Researcher: The target is the catalytic subunit of molybdopterin synthase from Rhodobacterales: MSAPATGLRVVVQEAPFDFGAECAAFAEGRTDMGAVVTFAGMVRDDTGTLDAMEIEHYPGMTERALEGIAAEAQARWSLGEVLVIHRYGRMAPGERIMMVATAAPTAATPSRRPNT

The starting binder is a nanobody: EVQLVESGGGLVQPGGSLRLSCAASGRTSSNYAMGWYRQAPGKGRELVAGIASGLGLTGYADSVKGRFTISRDNAKNTLYLQMNSLRPEDTAVYYCAFSDNPFGFRFRGGYDYWGQGTLVTVSS

Predicted starting complex, target first:
């Protein structure tokens, strides 16, 4: 099954992503969303000795695992949009390795109340 | 609580191989991340390799890429580090570490649990 879930986008890529541009474009035009949360993960060098990390992934498996995690979060917190970008390959300290963006209504929606 | 016990260290000649093991107990989630760190005398602790097996992700410090392989046997709850083509600069105490955040293990957060370490000496 290759079709994405509504409002769910998972990308696994070698190339860097532009965090600012991705955040600016995320949930653009969604007038039914009241809150957006974004974050990015960084390669850190806690001791100053790390030249680079090489991140390997299993094609297909990594995408499916991330899609599953994102879909669970989408259902649990009633998220309208979820974006996950995760890199692989060689990265130096200070590079962004992944990002997550989520959008949700600001409070409960009618779909979260089983009696309505 | 998580307990980590490393084994498999020892003395080996340059070009040789060793396999380190880290037995973990008390873990409850397949999303947990584990990794290996090493500390040479007089130096800081550095990341060697990490794995989030539920995500199909592994990471290696550039200094060991192509020589070391991290793997996990979920049935035995055991983390391995296969070290090949060993060099004198690989001499260090190797520590197993565990994080309950599968994304934060290698790049964002501290580790919640550490093993006692196992000494690897590469010398002729």

With each chain numbered sequentially, how does it sit?

Modeller: All structures and binding effects here are computed, not measured. The binder's Gly56, Thr58, Tyr60 and Asp62, running from CDR2 into the framework, pair backbone to backbone with the target's Tyr58, Glu56, Glu54 and Ala52. Binder Asp62 and Lys65 form salt bridges to target Arg90 and Glu56. Leu55 and Leu57 in CDR2 and Phe103 and Phe107 in CDR3 supply hydrophobic contacts.

Researcher: What about changing the binder's leucine 55 to isoleucine? The leucine rests on the target's helical Ala65, Leu66 and Ile69, and its backbone hydrogen-bonds to Thr62.

Modeller: That mutant is predicted to bind more tightly and becomes the baseline. Isoleucine keeps the same partners, while the binder's Arg106 replaces Phe107 against target Met53. These contacts don't clearly explain the gain.

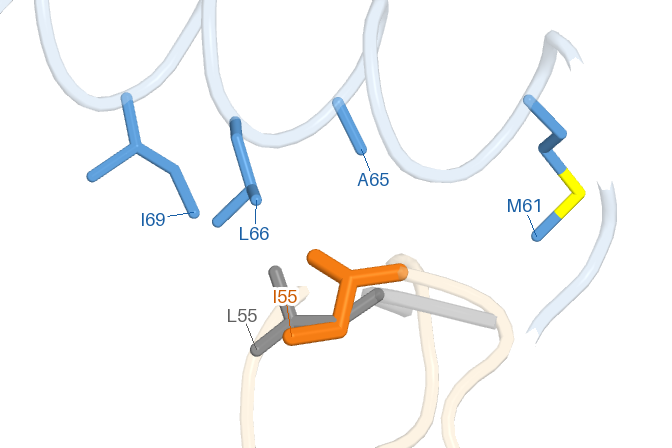
Leucine 55 to isoleucine near target Ala65, Leu66 and Ile69, with the old side chain gray, the new one orange and target residues blue. Throughout, dashed lines are the polar contacts of just the one model drawn; the description keeps to bonds found in a majority of the models.

Researcher: And proline 102 to phenylalanine? This CDR3 proline has no consistent partner on the target.

Modeller: Predicted binding is reduced, so proline stays. The mutant has no reliable placement, leaving the cause unclear.

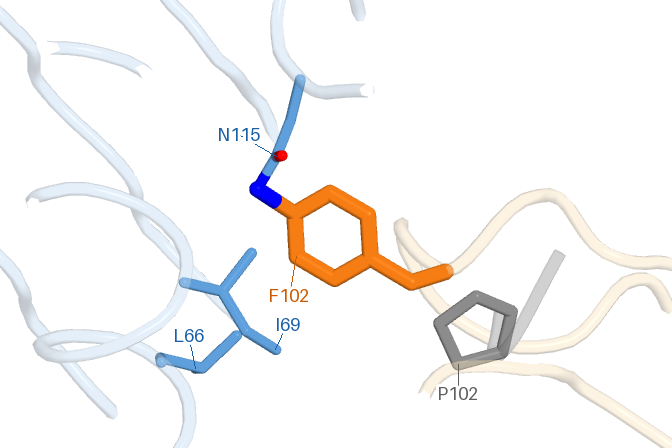
Proline 102 to phenylalanine, with target Leu66, Ile69 and Asn115.

Researcher: How does phenylalanine 107 to alanine fare? In the baseline, the ring lies against target Met42 and Arg44.

Modeller: It scores far below the baseline and is dropped. No dependable pose emerges, but a methyl group probably cannot cover the surface the ring does.

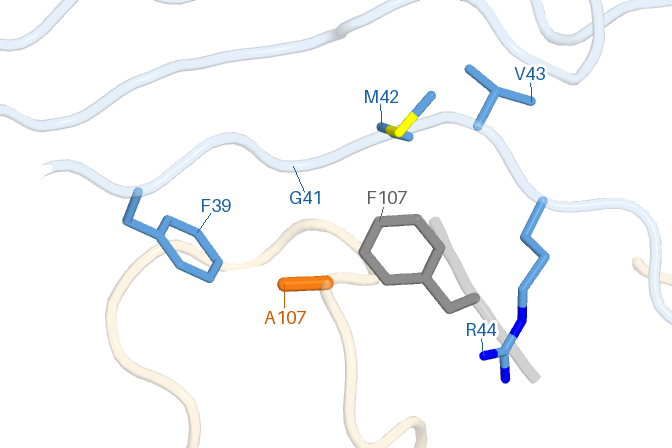
Phenylalanine 107 to alanine, overlaid on the baseline pose near target Met42, Val43 and Arg44.

Researcher: What about arginine 108 to serine, where the arginine only grazes target Asp46?

Modeller: Predicted binding is stronger, and serine joins the baseline. It hydrogen-bonds to the backbone of target Met42 and Arg44 and sits against Arg44. The binder's Phe107 regains target Met53, while Phe103 leaves Leu66. A short hydroxyl side chain seems well suited to reaching this exposed backbone.

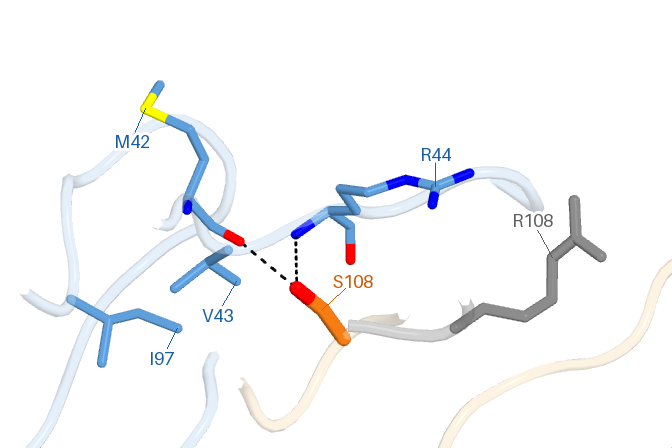
Arginine 108 to serine, with target Met42, Val43 and Arg44.

Researcher: With serine in place, what does proline 102 to phenylalanine do? The proline now brushes target Ile69.

Modeller: Predicted binding is essentially unchanged, so the baseline stands. The ring settles on Ile69 without evident benefit. Its effect apparently depends on the surrounding loop.

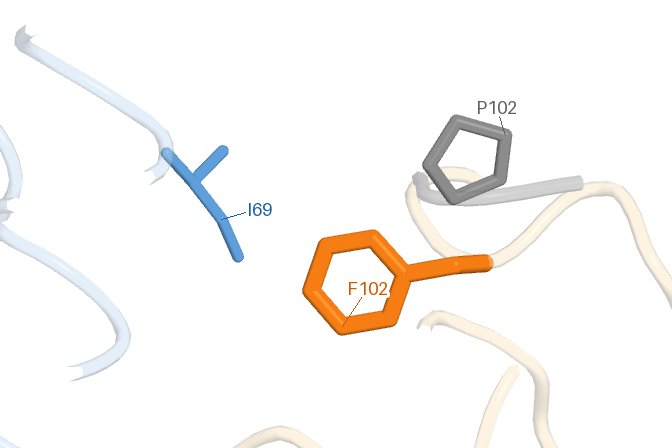
Proline 102 to phenylalanine in the Ser108 binder, beside target Ile69.

Researcher: And glycine 54 to tyrosine in CDR2? The glycine makes slight contact with target Met61 and Ala65.

Modeller: That is predicted to diminish binding greatly, and glycine remains. The pose is uncertain, though a bulky ring may lack room beside the helix.

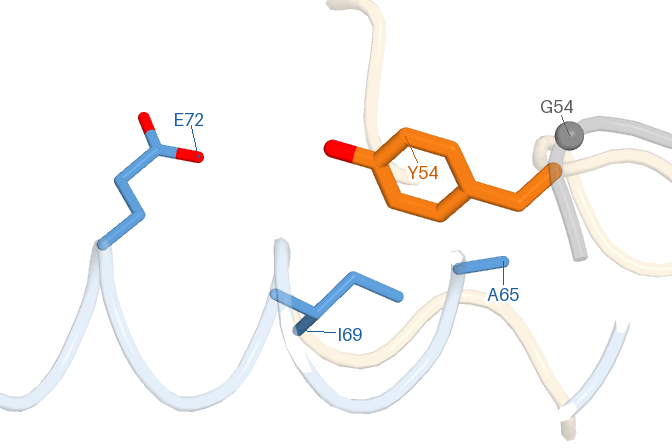
Glycine 54 to tyrosine, with target Ala65, Ile69 and Glu72.

Researcher: Suppose we combine tyrosine 32 to tryptophan, phenylalanine 103 to glycine and glycine 109 to tyrosine. Tyr32 has no lasting target contact, Phe103 lies on target Ile69, Ala73 and Val100, and Gly109 skims target Arg44.

Modeller: The mutant is predicted to bind much more weakly, and none of these is kept. The binder's Trp32 and Gly103 find no regular partners, while Tyr109 leans on target Arg44. Uncovering the hydrophobic patch under Phe103 is a plausible cause, but the changes cannot be separated.

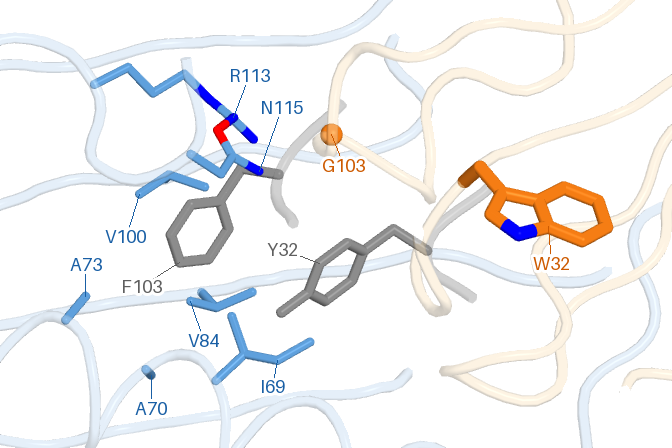
Phenylalanine 103 to glycine and tyrosine 32 to tryptophan, with target residues including Ile69, Ala73 and Val100.

Researcher: What about phenylalanine 103 to leucine alone, starting from those same contacts?

Modeller: It scores about level with the baseline, which keeps phenylalanine. Leucine only lightly touches target Leu66, His86 and Met98, so an aromatic ring appears unnecessary if some hydrophobic bulk remains.

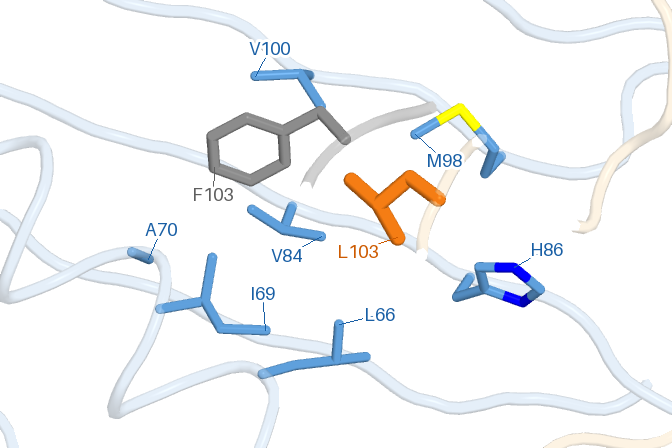
Phenylalanine 103 to leucine, with target residues including Leu66, His86 and Met98.

Researcher: How about isoleucine 55 to leucine, proline 102 to phenylalanine and arginine 106 to threonine together? Ile55 contacts target Thr62, Ala65 and Leu66, Pro102 grazes target Ile69, and Arg106 grazes target Phe39.

Modeller: Predicted binding is improved, and all three enter the baseline. The binder's Leu55 keeps those contacts and adds target Ile69, which Phe102 also covers. Thr106 has no stable partner. Binder Phe103 gains target Val84, while Phe107 loses Met53. Fuller burial of Ile69 may help, but no single change can take the credit.

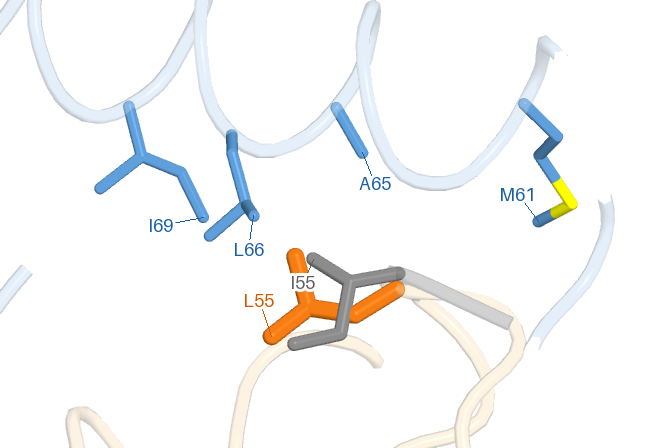
Isoleucine 55 to leucine, with target Met61, Ala65, Leu66 and Ile69.

Researcher: And asparagine 31 to serine in CDR1? The asparagine just reaches target Ile69.

Modeller: Predicted binding is much the same, so asparagine stays. Serine's contact is equally slight, suggesting a peripheral position. The binder's Phe102 and Phe105 pick up target Pro114 and Phe39, respectively, to no clear advantage.

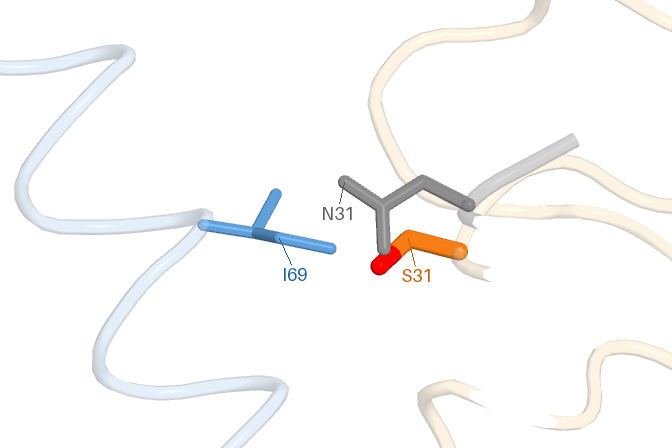
Asparagine 31 to serine, beside target Ile69.

Researcher: What happens with serine 108 to lysine? The serine hydrogen-bonds to the backbone of target Met42.

Modeller: Predicted binding is far weaker, and serine is retained. Lysine lies along target Arg44 without that bond. The binder's Phe103 loses target Ile69 and Val84, although Phe107 recovers Met53. A long, positive side chain next to an arginine probably unsettles the loop.

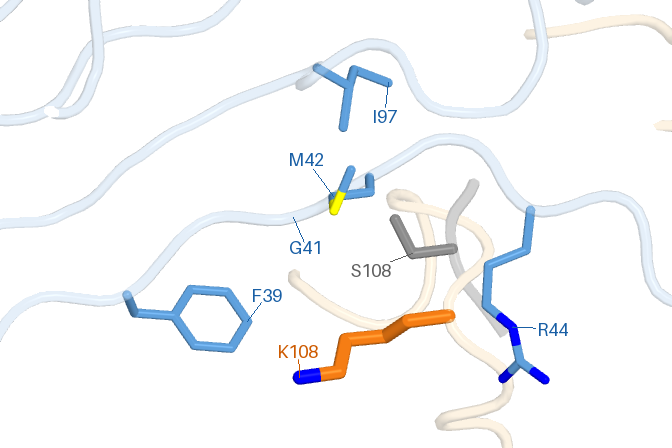
Serine 108 to lysine, with target residues including Met42 and Arg44.

Researcher: Consider glycine 56 to lysine, leucine 57 to alanine and phenylalanine 107 to tryptophan. Gly56 pairs with the backbone of target Tyr58, Leu57 nestles against target His57, Thr62 and His86, and Phe107 against target Ile55 and Ile97.

Modeller: This mutant scores far below the baseline and is discarded. It has no trustworthy pose. Strained backbone pairing, lost leucine packing or an oversized ring could each contribute.

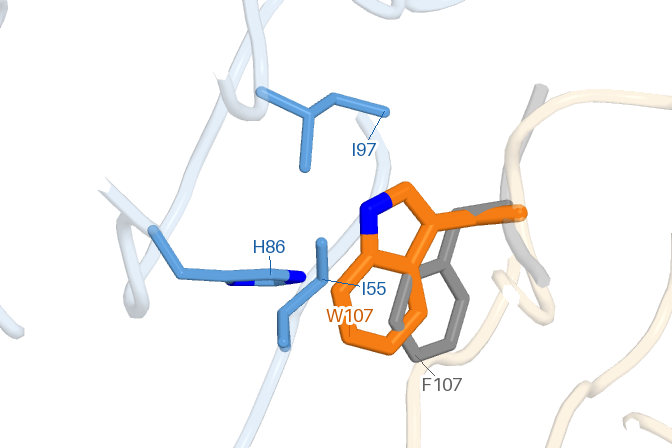
Phenylalanine 107 to tryptophan, overlaid on the baseline pose near target Ile55, His86 and Ile97.

Researcher: What about glycine 54 to serine? The glycine still skims target Met61 and Ala65.

Modeller: Predicted binding is about unchanged, and the baseline holds. Serine keeps both light contacts, and the binder's Phe102 adds target Glu72, Ala73 and Trp77. Given the tyrosine result, this position seems to tolerate small residues.

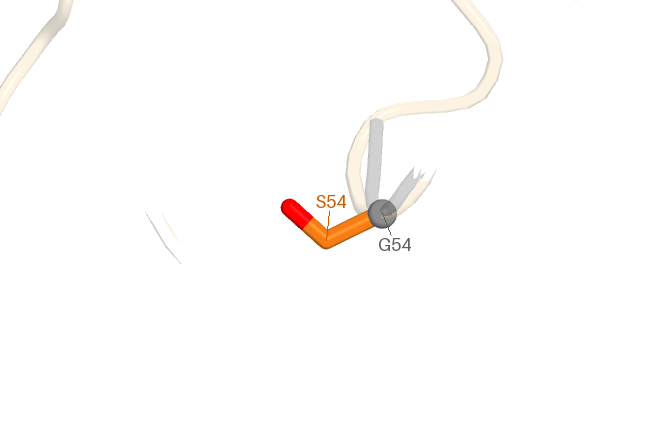
Glycine 54 to serine, with no target residue near enough to be drawn.

Researcher: And phenylalanine 105 to asparagine? That ring has no persistent target contact.

Modeller: The mutant scores roughly alongside the baseline and is not adopted. Asparagine finds no partner either, so this side chain probably contributes little to the interface.

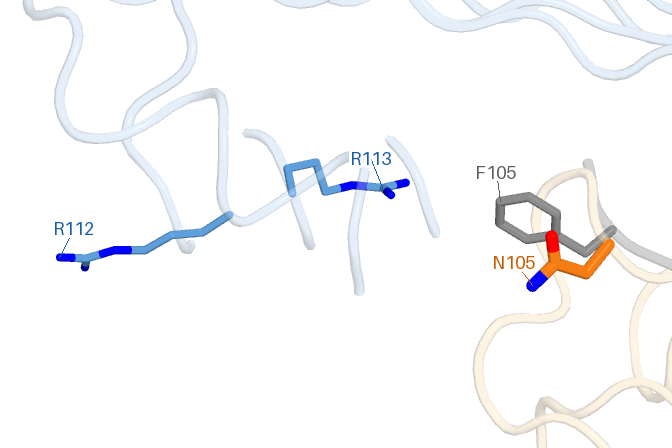
Phenylalanine 105 to asparagine, with target Arg112 and Arg113.

Researcher: How does serine 108 to arginine fare in this baseline, where serine bonds to target Met42's backbone?

Modeller: It is predicted to bind far more weakly, so serine stays. Arginine only brushes target Met42 and Arg44, while the binder's Phe103 loses target Val84 and Phe107 loses Ile97. As with lysine, the missing hydrogen bond, extra length and positive charge may all matter.

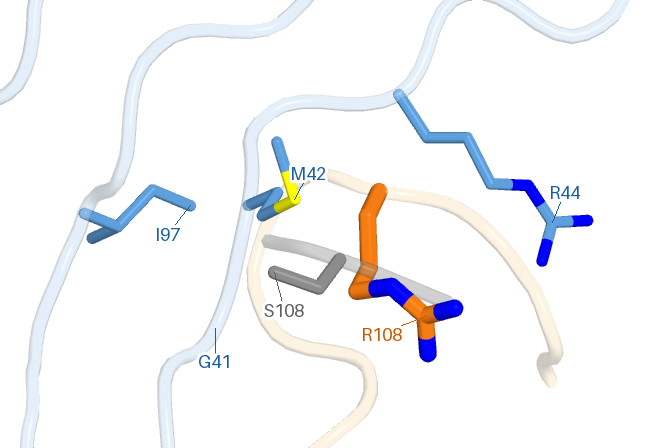
Serine 108 to arginine, with target Gly41, Met42, Arg44 and Ile97.

Researcher: What of asparagine 101 to aspartate, phenylalanine 102 to tyrosine and phenylalanine 105 to serine? Only Phe102 has a regular partner, target Ile69.

Modeller: Predicted binding is little changed, so the baseline remains. The binder's Tyr102 rests on target His86 and hydrogen-bonds to it, while Asp101 and Ser105 stay unengaged. Binder Phe103 loses target Val84. The new bond may simply offset lost packing.

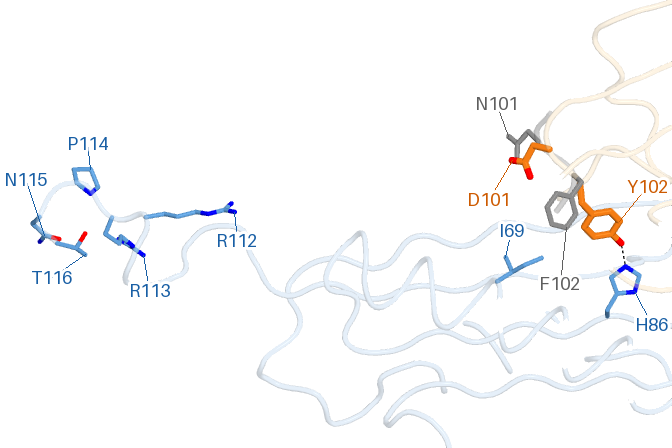
Asparagine 101 to aspartate and phenylalanine 102 to tyrosine, with target residues including Ile69 and His86.

Researcher: Which design comes out best?

Modeller: The one carrying proline 102 to phenylalanine, arginine 106 to threonine and arginine 108 to serine, with leucine restored at 55. It is predicted to bind far more tightly than the start, with a confidently modelled interface.

Its sequence is: EVQLVESGGGLVQPGGSLRLSCAASGRTSSNYAMGWYRQAPGKGRELVAGIASGLGLTGYADSVKGRFTISRDNAKNTLYLQMNSLRPEDTAVYYCAFSDNFFGFTFSGGYDYWGQGTLVTVSS

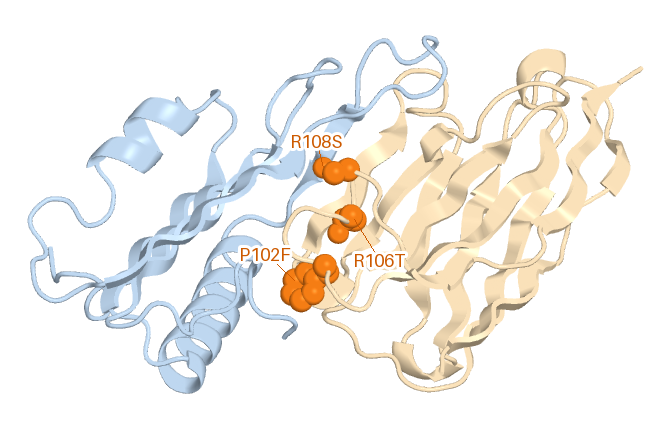
The final complex, with the target pale blue, the binder pale orange and side chains that differ from the start as orange spheres.

Researcher: So what does this target want from a binder?

Modeller: The predictions favor keeping the backbone pairing along target Ala52 to Tyr58, flanked by salt bridges from binder Asp62 and Lys65, although neither charged residue is varied here. They favor leucine or isoleucine at binder position 55 against the helix, with Leu57 beside it. In CDR3, they favor phenylalanine or leucine at 103 near target Leu66 and Val100, phenylalanine at 107 over target Ile55 and Ile97, and serine at 108 bonding to target Met42's backbone. Binder Phe102 covers target Ile69, though its value depends on context, and positions 31 and 105 look tolerant. The predictions argue against lysine or arginine at binder position 108, a bulky ring at 54, and shrinking 107 to alanine.